# Editing a minibinder against RNA-binding S4 domain-containing protein

The target is RNA-binding S4 domain-containing protein.

Target sequence: MTRRASGPHSEPGPLPSIRIDKWLWYARVFKSRTQATAFVSKGKVRVNRQRVTKPGAAIRVGDVLTFVRHHDVRIYQVAALGERRGPAVEAQSLYEDLVILEDHSEPGGN

Starting binder sequence: DPANRGYFVRVRVFEGGDEDAPFRGTFVYPPPSREARDELARYFRQQPNVRVRAYRLKHAAHVAAAIDAAFADAEEEEEEEQ

Predicted starting complex, target first:
Amino acid sequence: MTRRASGPHSEPGPLPSIRIDKWLWYARVFKSRTQATAFVSKGKVRVNRQRVTKPGAAIRVGDVLTFVRHHDVRIYQVAALGERRGPAVEAQSLYEDLVILEDHSEPGGN
Amino acid sequence: DPANRGYFVRVRVFEGGDEDAPFRGTFVYPPPSREARDELARYFRQQPNVRVRAYRLKHAAHVAAAIDAAFADAEEEEEEEQ
């Protein structure tokens, strides 16, 4: 028979989250946690279009992070929160890269 | 722009064509098609004071939010130290 979605008492508890600076380190966007913390503090990351400056700000699976790293636009959708800073393959599994660089000037310039 | 299919060109402009030229600013252009994006990228690549990157988003559902965020934050970021 039909299952009912009901009102307020069916709402689940809060979703799991992680600090954005820790996640950026787990995802190997930065070589050190300190670099990730500084990057966020400078207001260089947007989460779901909103600028974030608190390195401990919570992010969750499905959030879209937008930033520029090494002159490249990066748009990552969080796929997993991670449990550690693992090898590169594990780090790449933490996100989906939503943008493809298809053409550029010669690499090796500035 | 709701007509945008997730194509955009990011252009970094310098005071001159030398590798040491001072940075002037960053501009983001969201043309309506891959062909228009590629034509725009070719146009900018002919200018020696400009560095060009041409992008495509994988998922149209995120295009407006991602381009708005990338557009609003198009200022040149500092190079990694050392």

All structures and binding effects described here are computed predictions, and none has been measured.

## Variant 1: A54T and D73E

Binder A54, in strand 3, makes backbone hydrogen bonds with target E102 and D103 and rests against D103. Binder D73, in helix 2, forms salt bridges with target R46 and R51.

With both edits, the variant is predicted to bind more tightly than the starting design. It becomes the template, the design on which further edits are made. The pose shifts, and neither new residue keeps a steady target contact. Binder R45 loses its salt bridge to target D103, while binder R56 and L57 gain packing against target I100 and I75, respectively. The new seating may explain the gain, but neither edit can be credited alone.

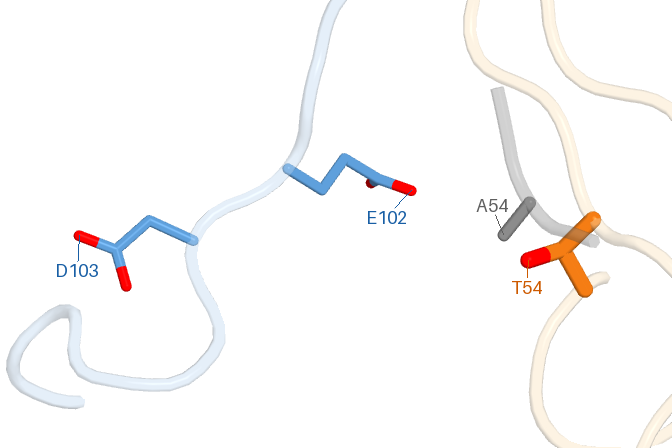
A54T near target E102 and D103, with the old side chain in gray, the new one in orange and target residues in blue. Here and below, any dashes link polar atoms that lie close in one sampled model; the description keeps to bonds found in a majority of the models.

## Variant 2: A61E

This edit puts a negative charge on helix 2, where binder A61 has no lasting contact with the target.

Predicted affinity rises, and A61E joins the template. The glutamate finds no steady partner either, although binder E77 gains a hydrogen bond to target H71. Long-range attraction to the target's basic residues might help, but the local contacts do not explain the result.

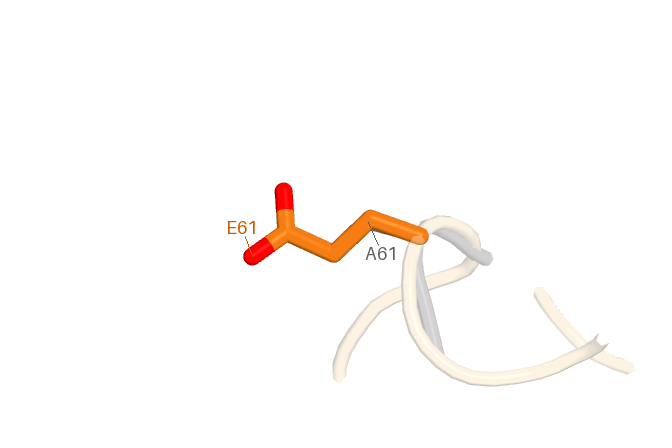
A61E, with no target residue close enough to be drawn.

## Variant 3: A72E

Binder A72, farther along helix 2, is another alanine without a steady target partner.

The edit is predicted to boost binding and is carried forward. E72 forms salt bridges with target R46 and R51, the arginines that binder D73 originally engaged. Binder H59 also settles against target L98, while binder A66, D68 and A69 lose some packing. Pairing an acid with this basic patch probably outweighs those losses.

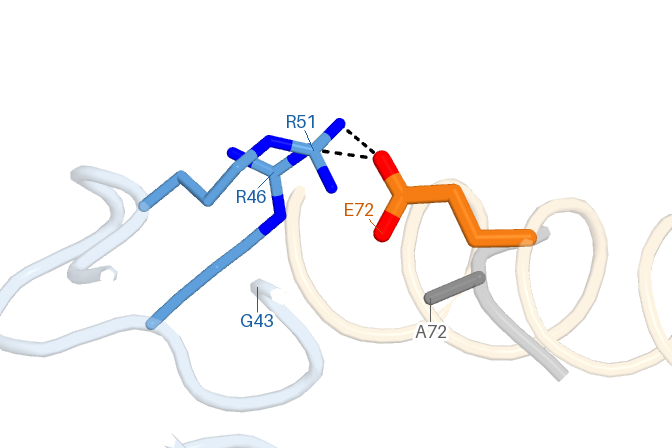
A72E with target G43, R46 and R51.

## Variant 4: L57K

Binder L57, in strand 3, lies against the hydrophobic side chains of target I75 and V99.

With lysine here, predicted affinity falls sharply, and the template keeps leucine. The variant cannot be placed reliably on the target, so its contacts are unknown. A likely cause is the cost of pulling a charged group out of water and onto a nonpolar surface.

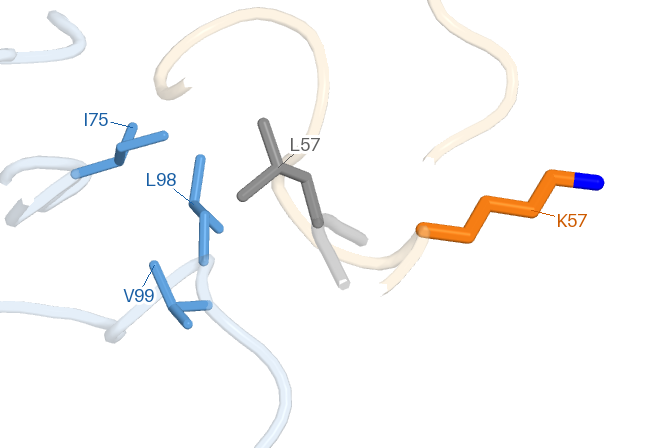
L57K overlaid on the template's pose, with target I75, L98 and V99.

## Variant 5: E72F

An aromatic ring replaces binder E72, the helix 2 glutamate that pairs with target R46 and R51.

The variant is predicted to bind more weakly and is set aside. F72 leans against target R51, but the salt bridges are gone, and several contacts rearrange elsewhere. Although a ring can pack well against arginine, here that seems a poor substitute for an opposite charge.

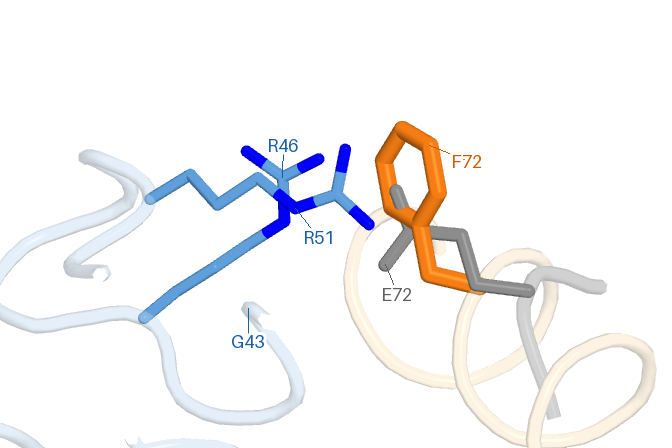
E72F with target G43, R46 and R51.

## Variant 6: R34Y

Binder R34 reaches from helix 1 to form a salt bridge with target E102.

Tyrosine is predicted to diminish binding, so R34 stays. Y34 only grazes target E102. The neutral side chain cannot supply arginine's attraction to the carboxylate, which probably accounts for the decline.

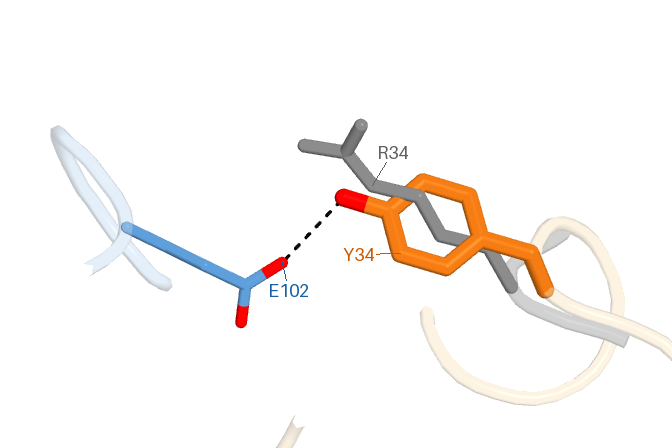
R34Y with target E102.

## Variant 7: A66Q and E77K

Both edits fall in helix 2. Binder A66 lightly brushes target T66, V73 and I75, and binder E77 has only a glancing contact with target H71.

The pair is predicted to be severely damaging, and neither edit is kept. The binder moves to a different pose, in which Q66 hydrogen bonds with target N48, R49 and G62 and lies against N48 and V64. K77 has no steady partner. Meanwhile, binder R10, R53 and Y55 lose polar links to target H71, D72 and V73, respectively.

Glutamine may be too large for the space that alanine occupies, though the charge reversal could also contribute. An edited residue can gain contacts while the interface as a whole suffers.

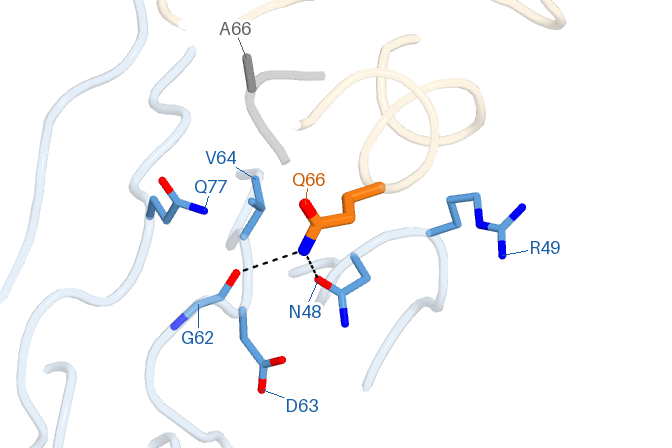
A66Q, with the old binder overlaid on the new pose, beside target N48, R49, G62, D63, V64 and Q77.

## Variant 8: R10K

Binder R10, in strand 1, donates a hydrogen bond to the backbone of target H71.

Lysine is predicted to be tolerated, with essentially no change in affinity, and the template retains R10. K10 makes the same hydrogen bond, while binder D68 and A69 pick up contacts with target R46 and F67, respectively. Either long, positively charged donor appears able to fill this role.

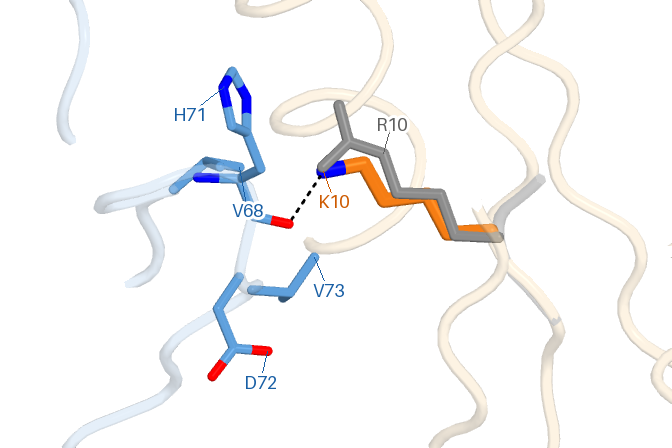
R10K with target V68, H71, D72 and V73.

## Variant 9: R56P

In strand 3, binder R56 pairs its backbone with that of target I100 and rests against target I100 and E102.

Predicted affinity decreases steeply with proline, and the edit is dropped. No dependable pose emerges. Proline lacks an amide hydrogen and restricts the backbone, so it plausibly disrupts the strand's pairing with the target, besides removing arginine's side-chain contacts.

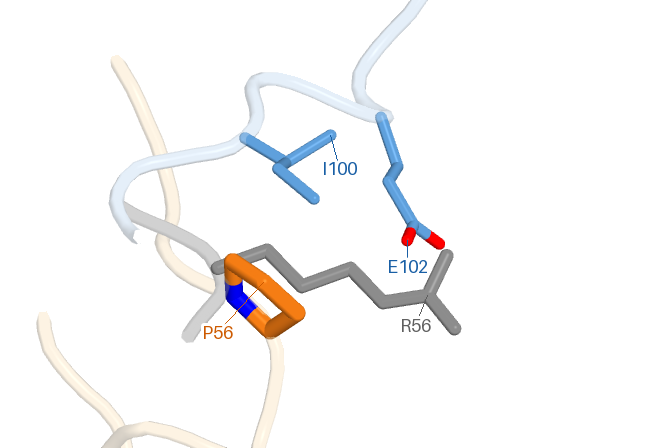
R56P with target I100 and E102.

## Variant 10: E72L

Binder E72, the helix 2 partner of target R46 and R51, now changes to leucine.

Predicted affinity falls, and glutamate remains in the template. L72 touches target K44 and R51, and binder A69 gains contact with target F67, but the salt bridges from position 72 disappear. Alanine, phenylalanine and leucine all trail glutamate here, which suggests that charge matters more than nonpolar bulk.

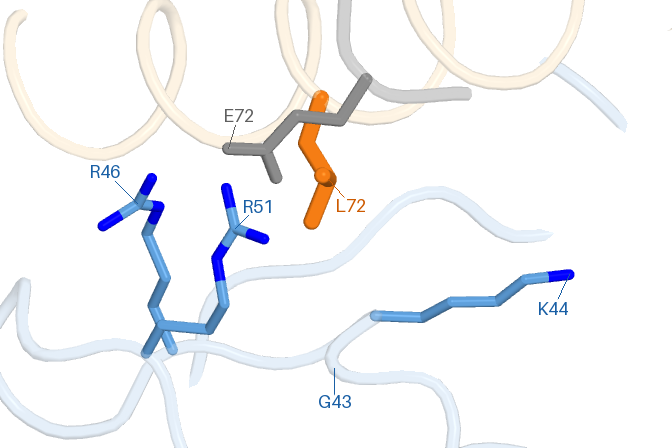
E72L with target G43, K44, R46 and R51.

## Variant 11: R34K and E73V

Binder R34, in helix 1, has its salt bridge with target E102. In the current template, binder E73 on helix 2 lies against target V68 and H71 and hydrogen bonds to H71.

The variant is predicted to bind far more weakly, and the template is unchanged. Its placement is too uncertain for contacts to be read. Lysine keeps the charge at position 34 but has less reach. Valine cannot make glutamate's hydrogen bond and is less suited to a helix. Either edit, or both, could be responsible.

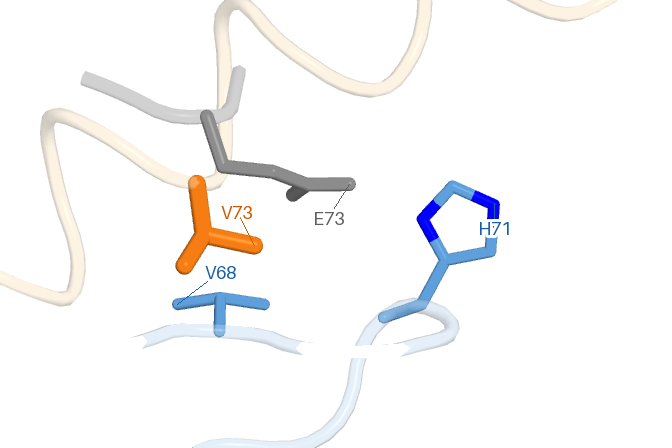
E73V overlaid on the template's pose, with target V68 and H71.

## Variant 12: H62M

Binder H62, in helix 2, sets its ring against target V64 and I75. Methionine offers a flexible, nonpolar chain in its place.

The edit is predicted to diminish binding greatly and is not adopted. There is no trustworthy pose to inspect. Hydrophobicity alone seems insufficient at this position, and the flat, rigid shape of a ring may matter.

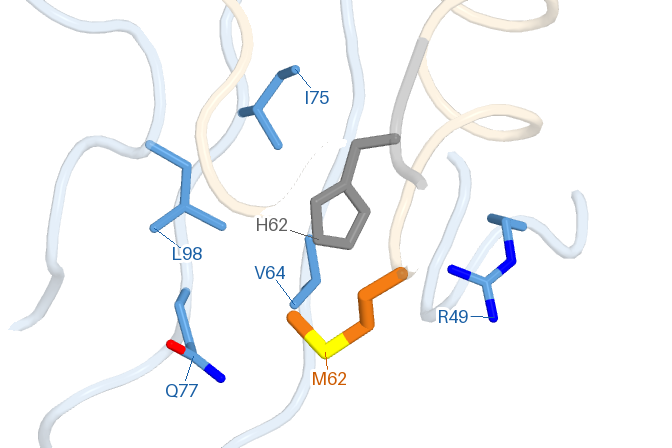
H62M overlaid on the template's pose, with target R49, V64, I75, Q77 and L98.

## Variant 13: H62Y

The same binder histidine, in contact with target V64 and I75, changes to tyrosine.

Predicted affinity increases, and H62Y enters the template. Y62 keeps these contacts and also reaches target R49, although binder A65 loses its packing against target T66. Taken with the methionine result, this suggests that the site favors an aromatic ring, with the larger tyrosine covering more of the surface.

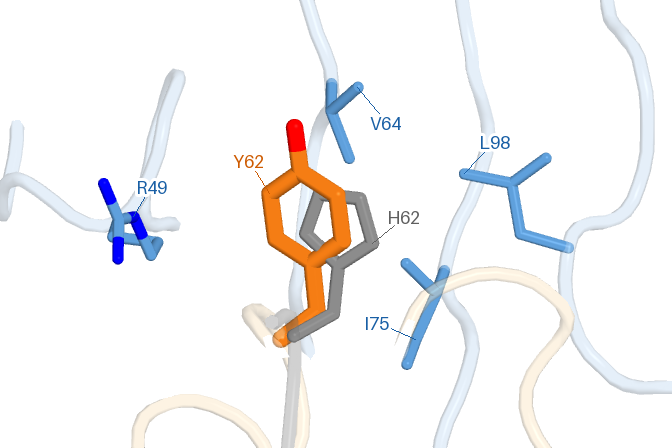
H62Y with target R49, V64, I75 and L98.

## Variant 14: F8L

Binder F8, in strand 1, sits against target V73. Leucine is also hydrophobic, but smaller.

The edit is predicted to be strongly damaging, so F8 stays. L8 makes no steady target contact. Binder R5, R56 and K58 gain interactions elsewhere, but binder H59 parts from target L98, and binder Y62 from target R49. Leucine is probably too short to reach V73, and losing the ring may also alter how the binder's helix sits on its sheet.

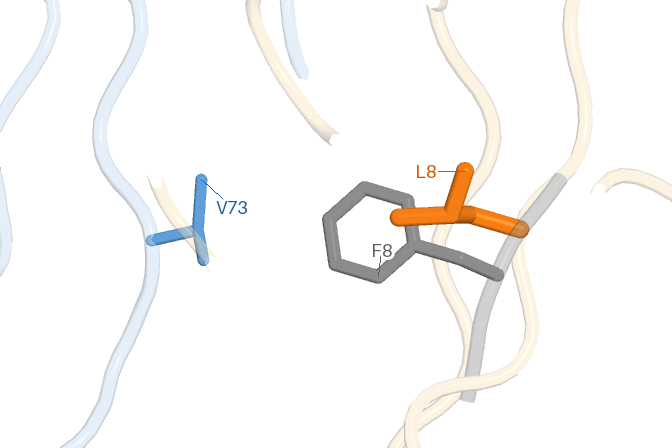
F8L with target V73.

## Variant 15: R10Q and A36E

Binder R10, in strand 1, hydrogen bonds to the backbone of target H71. Binder A36, in helix 1, has no steady contact with the target.

Together the edits make predicted affinity fall sharply, and both are discarded. The complex has no reliable arrangement. Since lysine is tolerated at position 10, losing the positive charge or the reach there is a plausible cause. A36E is never tested alone, however, and may contribute as much or more.

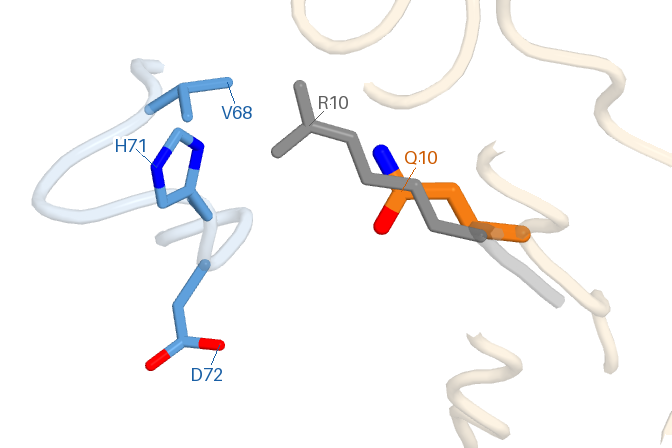
R10Q with target V68, H71 and D72.

## Variant 16: V28L and L57V

Binder V28, in strand 2, has no lasting target contact. Binder L57, in strand 3, rests on target I75 and V99.

The pair is predicted to be advantageous, and both edits are carried forward. L28 has no steady target partner either, and V57 keeps contact with I75 but not V99. Elsewhere, binder R5 meets target I100, binder R56 forms a salt bridge with target E102, and binder Y62 extends its packing to target L98.

Valine suits a strand and, unlike lysine, keeps position 57 nonpolar. Its smaller size may let neighboring residues settle closer, or L28 may adjust the binder's own packing. The two effects cannot be separated.

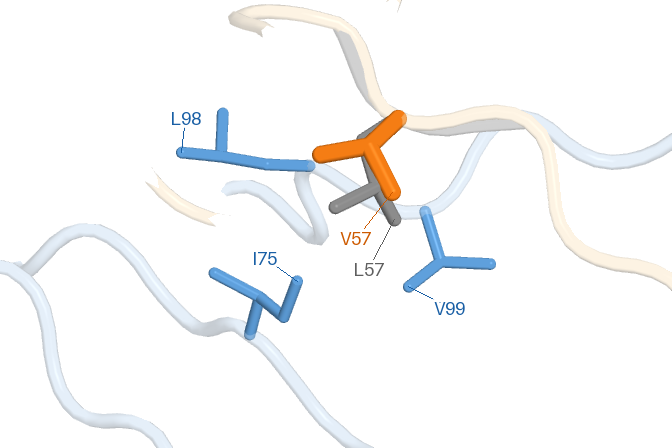
L57V with target I75, L98 and V99.

## The final design

Variant 16 is the best design overall and is predicted to bind far more tightly than the starting binder, with a confidently modelled interface. It carries V28L, A54T, L57V, A61E, H62Y, A72E and D73E.

Final binder sequence: DPANRGYFVRVRVFEGGDEDAPFRGTFLYPPPSREARDELARYFRQQPNVRVRTYRVKHAEYVAAAIDAAFEEAEEEEEEEQ

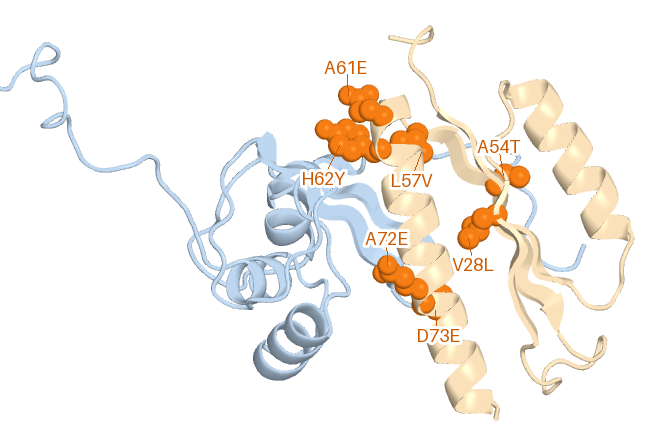
The whole final complex, with the target in pale blue, the binder in pale orange and the side chains that differ from the start as orange spheres.

## What this target wants from a binder

The predictions favor nonpolar cover over target V64, V73, I75, L98 and V99, supplied mainly by binder F8, Y55, V57 and Y62. Position 8 does much better with phenylalanine than with leucine, and position 62 does best with tyrosine among the residues tried. Position 57 suits an aliphatic side chain. Y55 is never edited, so its importance is inferred from contacts alone.

Beside this patch, the predictions favor backbone pairing of binder R56 and K58 with target I100 and L98. Around the rim, they favor complementary polar groups: glutamate at binder position 72 for target R46 and R51, arginine at binder position 34 for target E102, and arginine or lysine at binder position 10 for the backbone of target H71.

The binder edits to avoid, by these predictions, are lysine at 57, proline at 56, methionine at 62, leucine at 8, and neutral replacements for the salt bridges at 34 and 72. The pairs A66Q with E77K, R34K with E73V, and R10Q with A36E are also strongly disfavored, although the share of each edit is unknown.